Binder design against a Vibrionaceae CASTOR ACT domain-containing protein

The starting design was a 69-residue minibinder set against a CASTOR ACT domain-containing protein from Vibrionaceae, possibly a single domain of it.

Target: MEFTIKIYSNDIAVYRLSDLSGFFFPENCGFFNLSVTDDEISLMCDVERLSSGHIEWLDCKAISFSKNWSCLRVDGDLPFDIVGVIATLTSHIASIGISQFAICTHDRDYVLVPNTQRDKVITYLKTVGYQCADSDLV

Starting design: RIDDDDDDYVFSFHNTGGKARLKFVSDDDDSETTIKFDPKPNALTITFFGKDPKDLSKLLPLILDLLKS

Folding the sequences together gives this model.
């Protein structure tokens, strides 16, 4: 099965938040992930597009953060009986020694890689058979 | 899922044993929003990838209700 990797190259930051009081959705963002569990609140967002109000809100709520990430989306219809797609992708990236975050939604997979190594990742993924295309969100 | 003869999804919703999944897709720019709620472990995840998250504001009341539970 062949998959396309859609590349979102704007700078993404990953935050750990103390709480969500006063939260509102980012305007104009190209990628956004909010994860809330009993133990942790995590926000990943396109920091290049944040309003001053969101920046102030994040300064107030962030416990910690990690910056300079790029998002890769796995495009294609992923039937629920297809196994190992995200594991295969993350194994390829790990094989060249590159840090990553994996995000799996209902039927879509995302991987964050460091901005400085994004081109190396994309070049390698092409050599192992992935199709890669820039997102029109840049 | 509410599209009839279109390859794109506009909206789909699943609820199985309290696990809720919503997917909302814009035809214009390949924007999509996914909301995933698992009661065990208690987890809410919202993911957006697209050009304009304007439709997220329509979901805000639902999201706030889930966060309060």
């Amino acid at each position: 099965m062949e998959f396309t990797i859609k590349i979102y190259s704007n700078d993404i930051a990953v935050y750990r938040l103390s709480d969500l009081s006063g939260f509102f959705f980012p305007e104009n963002c190209g990628f956004f992930n909010l994860s809330v569990t009993d133990d942790e609140i995590s926000l990943m967002c396109d920091v290049e597009r944040l309003s001053s109000g969101h920046i102030e809100w994040l300064d107030c709520k962030a416990i910690s953060f990690s910056k300079n990430w790029s998002c890769l989306r796995v495009d294609g219809d992923l039937p629920f009986d297809i196994v190992g797609v995200i594991a295969t992708l993350t194994s390829h990236i790990a094989s060249i020694g590159i840090s990553q975050f994996a995000i799996c939604t209902h039927d879509r997979d995302y991987v964050l890689v460091p901005n400085t190594q994004r081109d190396k990742v994309i070049t390698y993924l092409k050599t192992v058979g992935y199709q890669c295309a820039d997102s029109d969100l840049v | 899922r509410i599209d009839d003869d279109d390859d794109d999804y506009v909206f789909s919703f699943h609820n199985t044993g309290g696990k809720a999944r919503l997917k909302f897709v814009s035809d214009d720019d390949d924007s999509e929003t996914t909301i995933k709620f698992d009661p065990k472990p208690n987890a809410l995840t919202i993911t957006f990838f697209g050009k304009d998250p304007k439709d997220l504001s329509k979901l805000l009341p639902l999201i706030l209700d889930l966060l309060k539970s």

The binder's fourth strand paired with a target strand, with backbone hydrogen bonds from binder Leu44, Ile46 and Phe48 to target Val36, Leu34 and Phe32. Its helix covered target Phe25 and Val36, while its second and third strands met the target loop from Thr105 to Arg108. All structures and binding effects here were computed, not measured, and may be mistaken.

Each design was made from the best so far, called the reference, and compared with it. Residues belong to the binder unless marked as the target's.

E32D/K51L changed Glu32 on the third strand, which formed a salt bridge with target Arg108, and loop residue Lys51, which lay against target Leu137. If tested, this design was expected to come out behind the reference, so it was dropped. No reliable pose emerged to show which replacement was responsible.

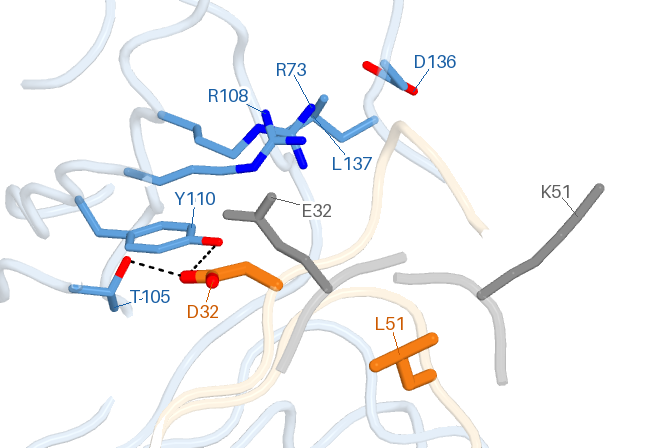
E32D/K51L near target Arg108 and Leu137, with old side chains gray, new ones orange and target residues blue. The close-ups each come from a single predicted structure, whose polar contacts are dashed; the text goes by what most predictions agree on, which may be fewer bonds.

F48I altered the paired strand where Phe48 touched target Cys29, Gly30 and Phe32. The variant showed better predicted binding and became the reference. Ile48 kept the backbone bond and the packing against target Cys29 and Phe32, and Asp30 gained a salt bridge to target Arg73. Beta-branched side chains favor strands, so isoleucine may have steadied the pairing.

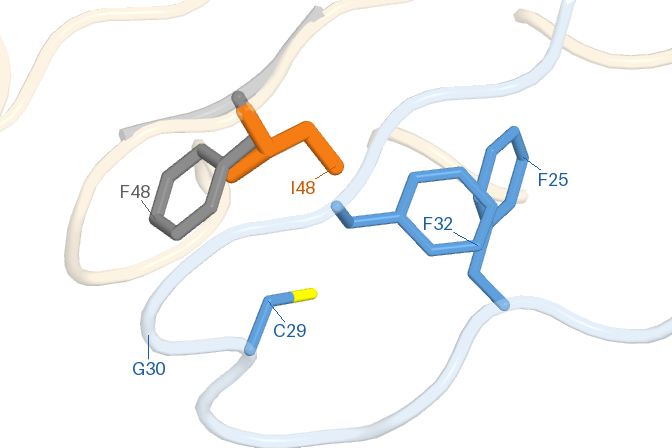
F48I beside target Phe25, Cys29, Gly30 and Phe32.

In S12E/V25K/A43S/D52P, strand residues Ser12 and Val25 had no lasting target contact, Ala43 grazed target Val36 and Thr37, and loop residue Asp52 hydrogen-bonded to the backbone of target Asn28. As modelled, the variant probably bound better, and all four replacements were kept. Only Pro52 found a new partner, target Cys29, while Ile48 and Ser57 gained contacts with target Phe25. Proline may have stiffened the loop before the helix, though its effect was not isolated.

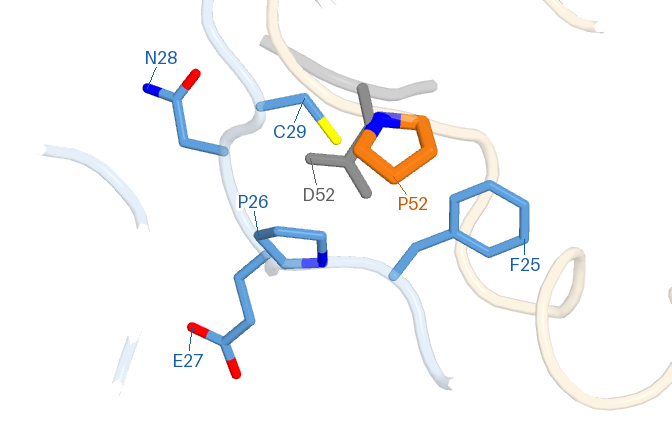
D52P beside target residues Phe25 to Cys29.

K36L/F49G/L64S/L67R spanned sheet and helix. Lys36 hydrogen-bonded to the backbone of target Cys104, Phe49 rested on target Tyr8 and Arg73, and Leu64 and Leu67 met target Leu20 and Val36, respectively. According to the prediction, the variant bound worse than the reference, and it was set aside. The new residues made glancing contact at most. Lost hydrophobic packing was a likely cause, but no single replacement could be blamed.

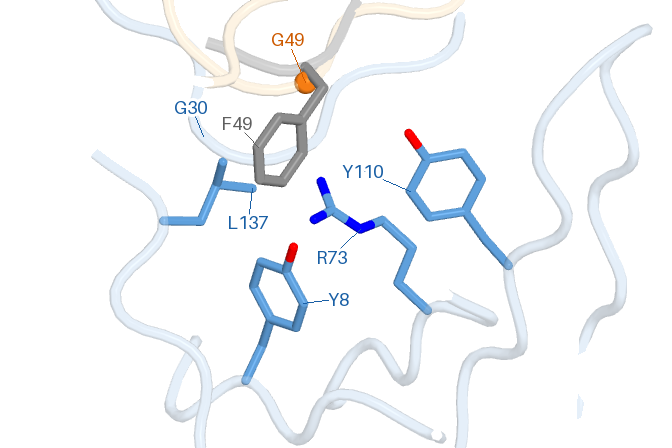
F49G among target Tyr8, Arg73 and Tyr110.

T34N changed a third-strand threonine that leaned on target Thr105. Taken alone, it was predicted to leave binding about as tight as before, and the reference stayed. Asn34 touched the same residue, suggesting that another small polar side chain could serve.

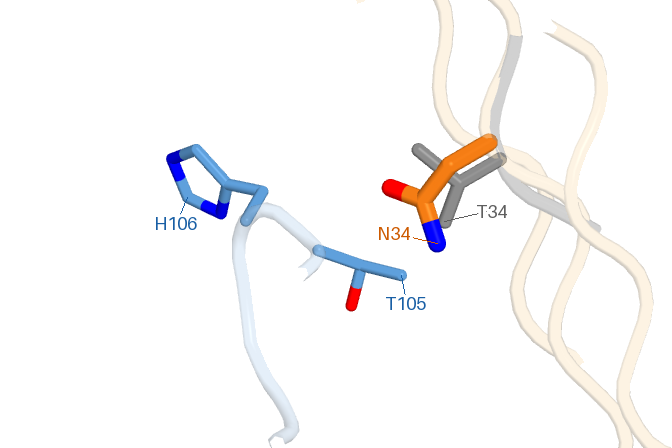
T34N beside target Thr105 and His106.

S43T/P52N/L56F/L64Y replaced Ser43, which brushed target Val36 and Thr37, Pro52 on target Cys29, and the helix leucines on target Phe25 and Leu20. In a test, it was expected to finish level with the reference, and it was not kept. Thr43 met target Thr37, Asn52 bonded to the backbone of target Pro26, and both new rings reached target Phe25. Ile46 and Ile48 lost packing, which perhaps cancelled those gains.

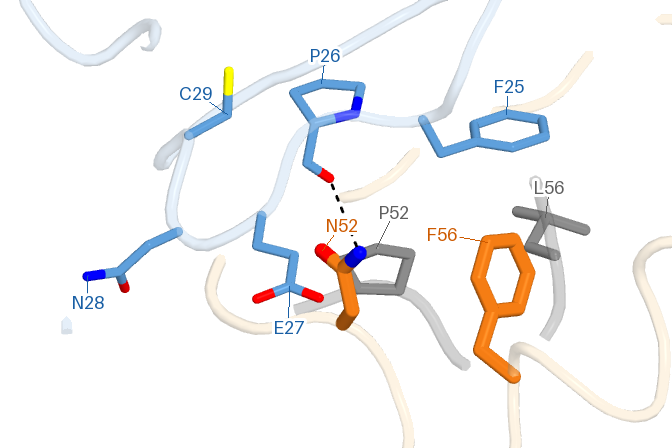
P52N/L56F near target Phe25, Pro26 and Cys29.

P52T changed only the loop proline that touched target Cys29. The variant showed essentially unchanged computed binding, leaving the reference in place. Thr52 bonded to the backbone of target Pro26 and Glu27, but Ser57 lost its hold on target Phe24 and Phe25, and Leu64 left target Leu20. The trade appeared to be even.

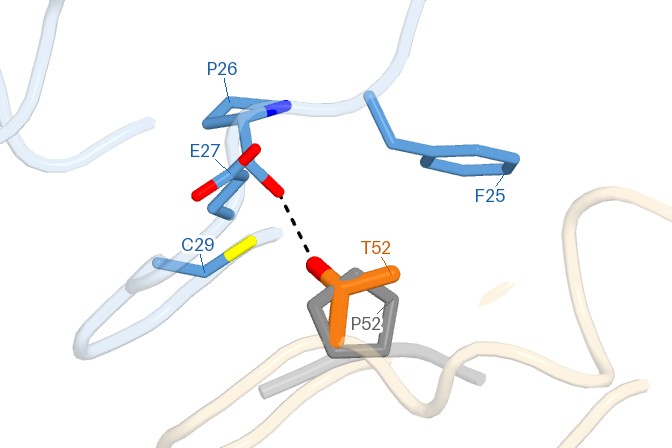
P52T beside target Phe25, Pro26, Glu27 and Cys29.

K23Y/D27K replaced second-strand Lys23, salt-bridged to target Asp107, and loop residue Asp27, which had no regular target partner. The variant probably bound better, by the prediction, and became the reference. Tyr23 lay against target His106, while Lys27 stayed free. Lys25 took over the bridge to target Asp107, and Asp30 engaged target Arg108. The pair may have helped by adding an aromatic contact while charge pairing survived.

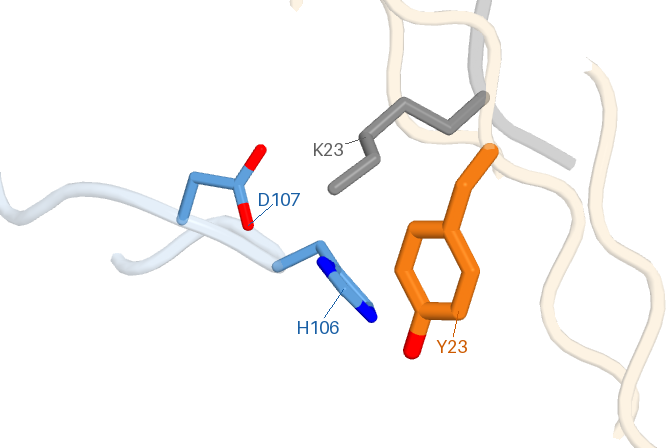
K23Y beside target His106 and Asp107.

L44E changed the fourth strand where Leu44 shared a backbone hydrogen bond with target Val36. The prediction had it binding far worse than the reference, and it was discarded. No dependable pose was found. Glutamate can make the same backbone bond, so the cause was perhaps its charge near a hydrophobic patch, or its weaker preference for strands.

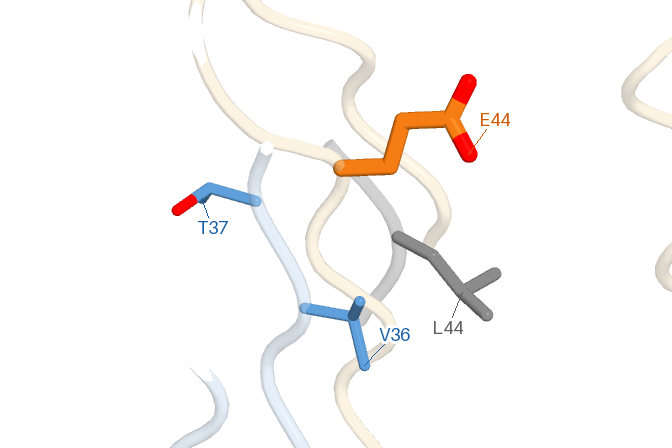
L44E laid onto the earlier design's pose, near target Val36 and Thr37.

D30I/L64F replaced loop residue Asp30, salt-bridged to target Arg73 and Arg108, and helix residue Leu64, which sat on target Leu20 and Val36. As computed, the variant may well have bound less tightly, and the reference stood. Ile30 touched target Val138 instead of the arginines, Phe64 kept only target Leu20, and Glu32 lost hydrogen bonds. Either the lost polar contacts or a poorly fitting ring could have been responsible.

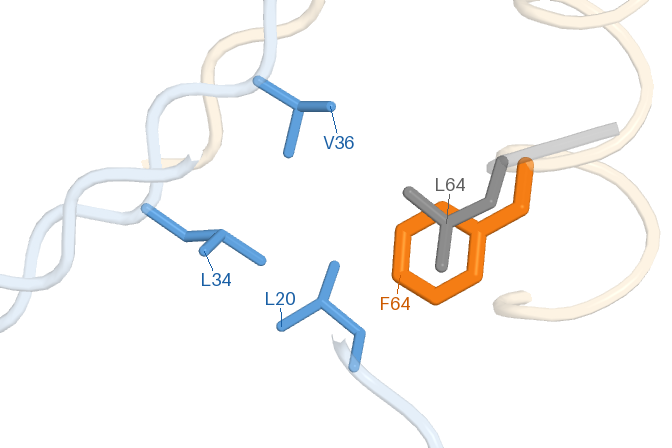
L64F near target Leu20, Leu34 and Val36.

D30G removed the same aspartate, with its bridges to target Arg73 and Arg108, on its own. If tested, it was expected to come out level with the reference, and it was not adopted. Gly30 made no stable contact, although Tyr23 gained a hydrogen bond to target Asp107. The bridges seemed dispensable, perhaps because water competes well for such charges, so their loss alone was unlikely to explain the previous result.

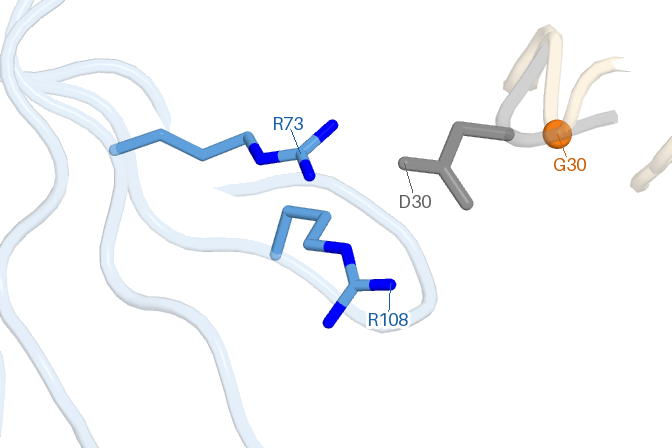
D30G near target Arg73 and Arg108.

L44S/L64G replaced the strand leucine paired with target Val36 and the helix leucine touching target Leu20 and Val36. The variant showed far poorer predicted binding and was dropped. It could not be placed with confidence. Losing both leucines may have stripped hydrophobic support from this end of the interface, and glycine may also have loosened the helix.

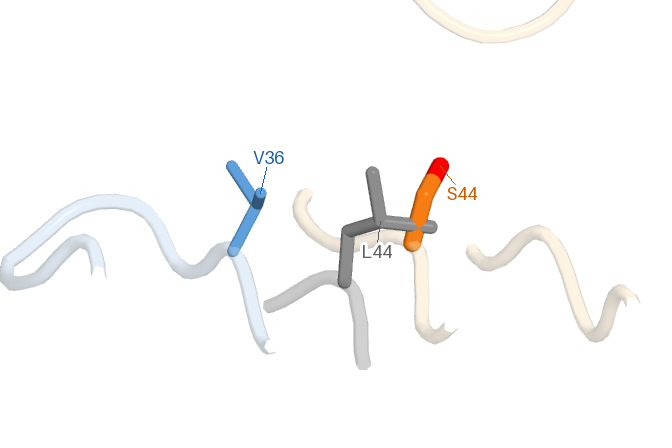
L44S beside target Val36.

E32L/N42P changed Glu32, which hydrogen-bonded to target Thr105 and Tyr110 and bridged to target Arg108, close to the like charge of target Asp107. Loop residue Asn42 only skimmed target Val36 to Asp38. As modelled, the variant probably bound better, and it became the reference. Leu32 rested against target Arg108, Pro42 remained peripheral, and Thr47 gained contact with target Tyr110. Relief of charge repulsion, which the earlier aspartate would not have offered, or a stiffer loop could have contributed.

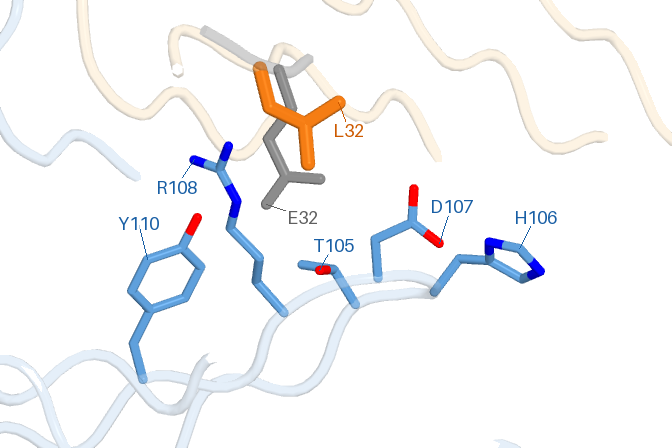
E32L among target Thr105, Asp107, Arg108 and Tyr110.

T34I/P52L replaced Thr34 on target Thr105 and Pro52 on target Cys29. According to the prediction, it bound far worse than the reference, and it was rejected. Ile34 kept its partner and Leu52 reached target Phe25 and Glu27, but Thr47 lost packing on target Thr105 and Tyr110, and Ile48 on target Phe25. The paired strand may have been disturbed, though the contacts hardly explained so large a loss.

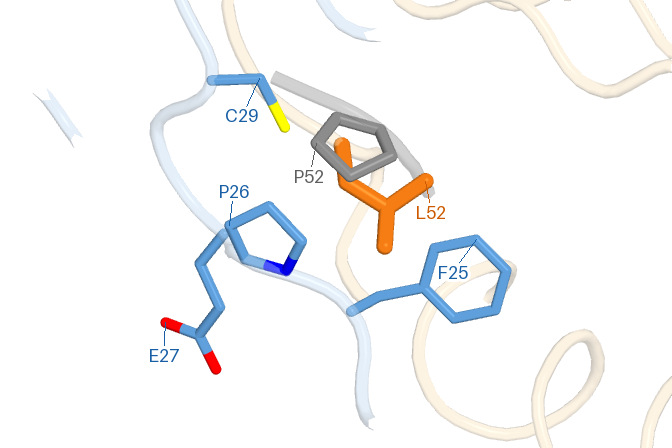
P52L beside target Phe25, Glu27 and Cys29.

T45L/T47F changed two fourth-strand threonines. Thr45 lightly touched target Asn33 to Ser35, while Thr47 hydrogen-bonded to target Asn33 and fitted against target Thr105 and Tyr110. As computed, the pair may well have bound far less tightly, and the reference stayed. No trustworthy pose resulted. Phenylalanine could not supply the hydroxyl of Thr47, and either larger side chain might have crowded the target's sheet.

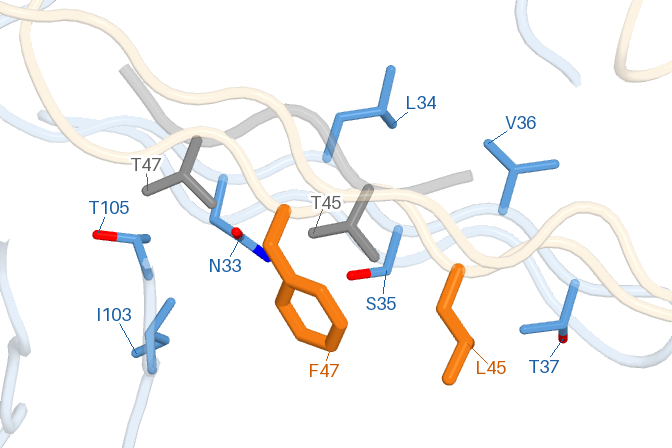
T45L/T47F laid onto the earlier design's pose, near target Asn33, Ser35 and Thr105.

L44E came up again on the newer reference, where Leu44 still paired with target Val36. If tested, it was expected to fall far behind, and it was discarded. Once more there was no reliable pose, consistent with a poor tolerance for charge there.

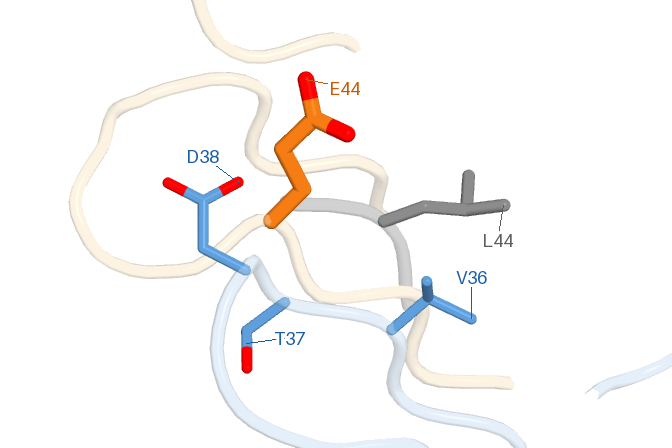
L44E laid onto the earlier design's pose, near target Val36, Thr37 and Asp38.

T34D replaced the threonine against target Thr105. The variant showed about the same predicted binding and was not carried forward. Asp34 kept that contact and added a hydrogen bond to the backbone of target His106, a gain perhaps offset by the cost of partly burying a charge.

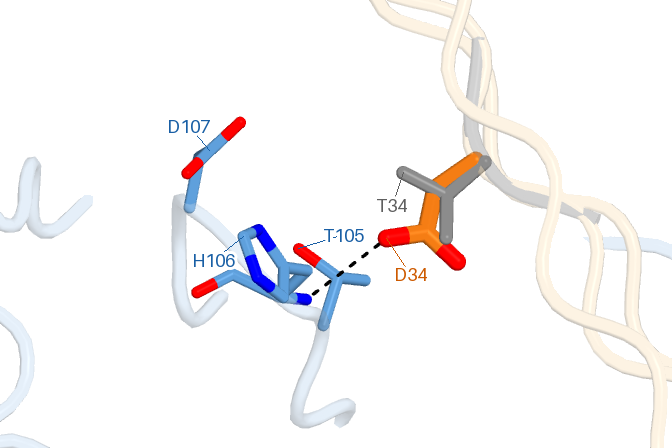
T34D beside target Thr105, His106 and Asp107.

The best design overall carried S12E/K23Y/V25K/D27K/E32L/N42P/A43S/F48I/D52P. It was predicted to bind far better than the start, with a confidently modelled interface.

Final design: RIDDDDDDYVFEFHNTGGKARLYFKSKDDDSLTTIKFDPKPPSLTITIFGKPPKDLSKLLPLILDLLKS

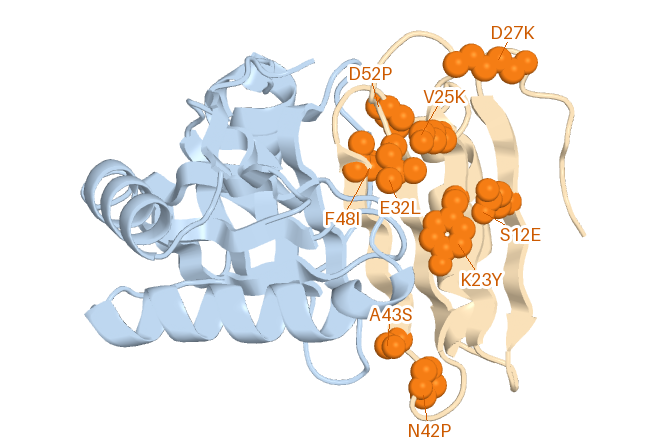
The final complex, with the target pale blue, the binder pale orange and side chains that differ from the start as orange spheres.

The predictions favored a binder whose residues 44 to 50 paired with the target backbone from Val36 to Cys29. That stretch did best with leucine at 44, isoleucines at 46 and 48, a small hydroxyl side chain at 47 for target Asn33, and an aromatic ring at 49 for target Tyr8 and Arg73. Of these, only positions 44 and 48 were changed alone. Helix leucines at 56, 60, 64 and 67 covered the hydrophobic surface around target Phe25, Leu20 and Val36.

Around that core, the predictions favored tyrosine at 23 against target His106, leucine at 32 against target Arg108, and prolines at 42 and 52, each introduced alongside other replacements. Position 30 tolerated glycine, and positions 34 and 52 accepted small polar residues, whose extra hydrogen bonds brought no net gain. The clearest thing to avoid was glutamate at 44. Combinations that enlarged 45 and 47, put larger hydrophobic residues at both 34 and 52, or cut back the hydrophobic side chains at 44, 49 and 64 were also disfavored.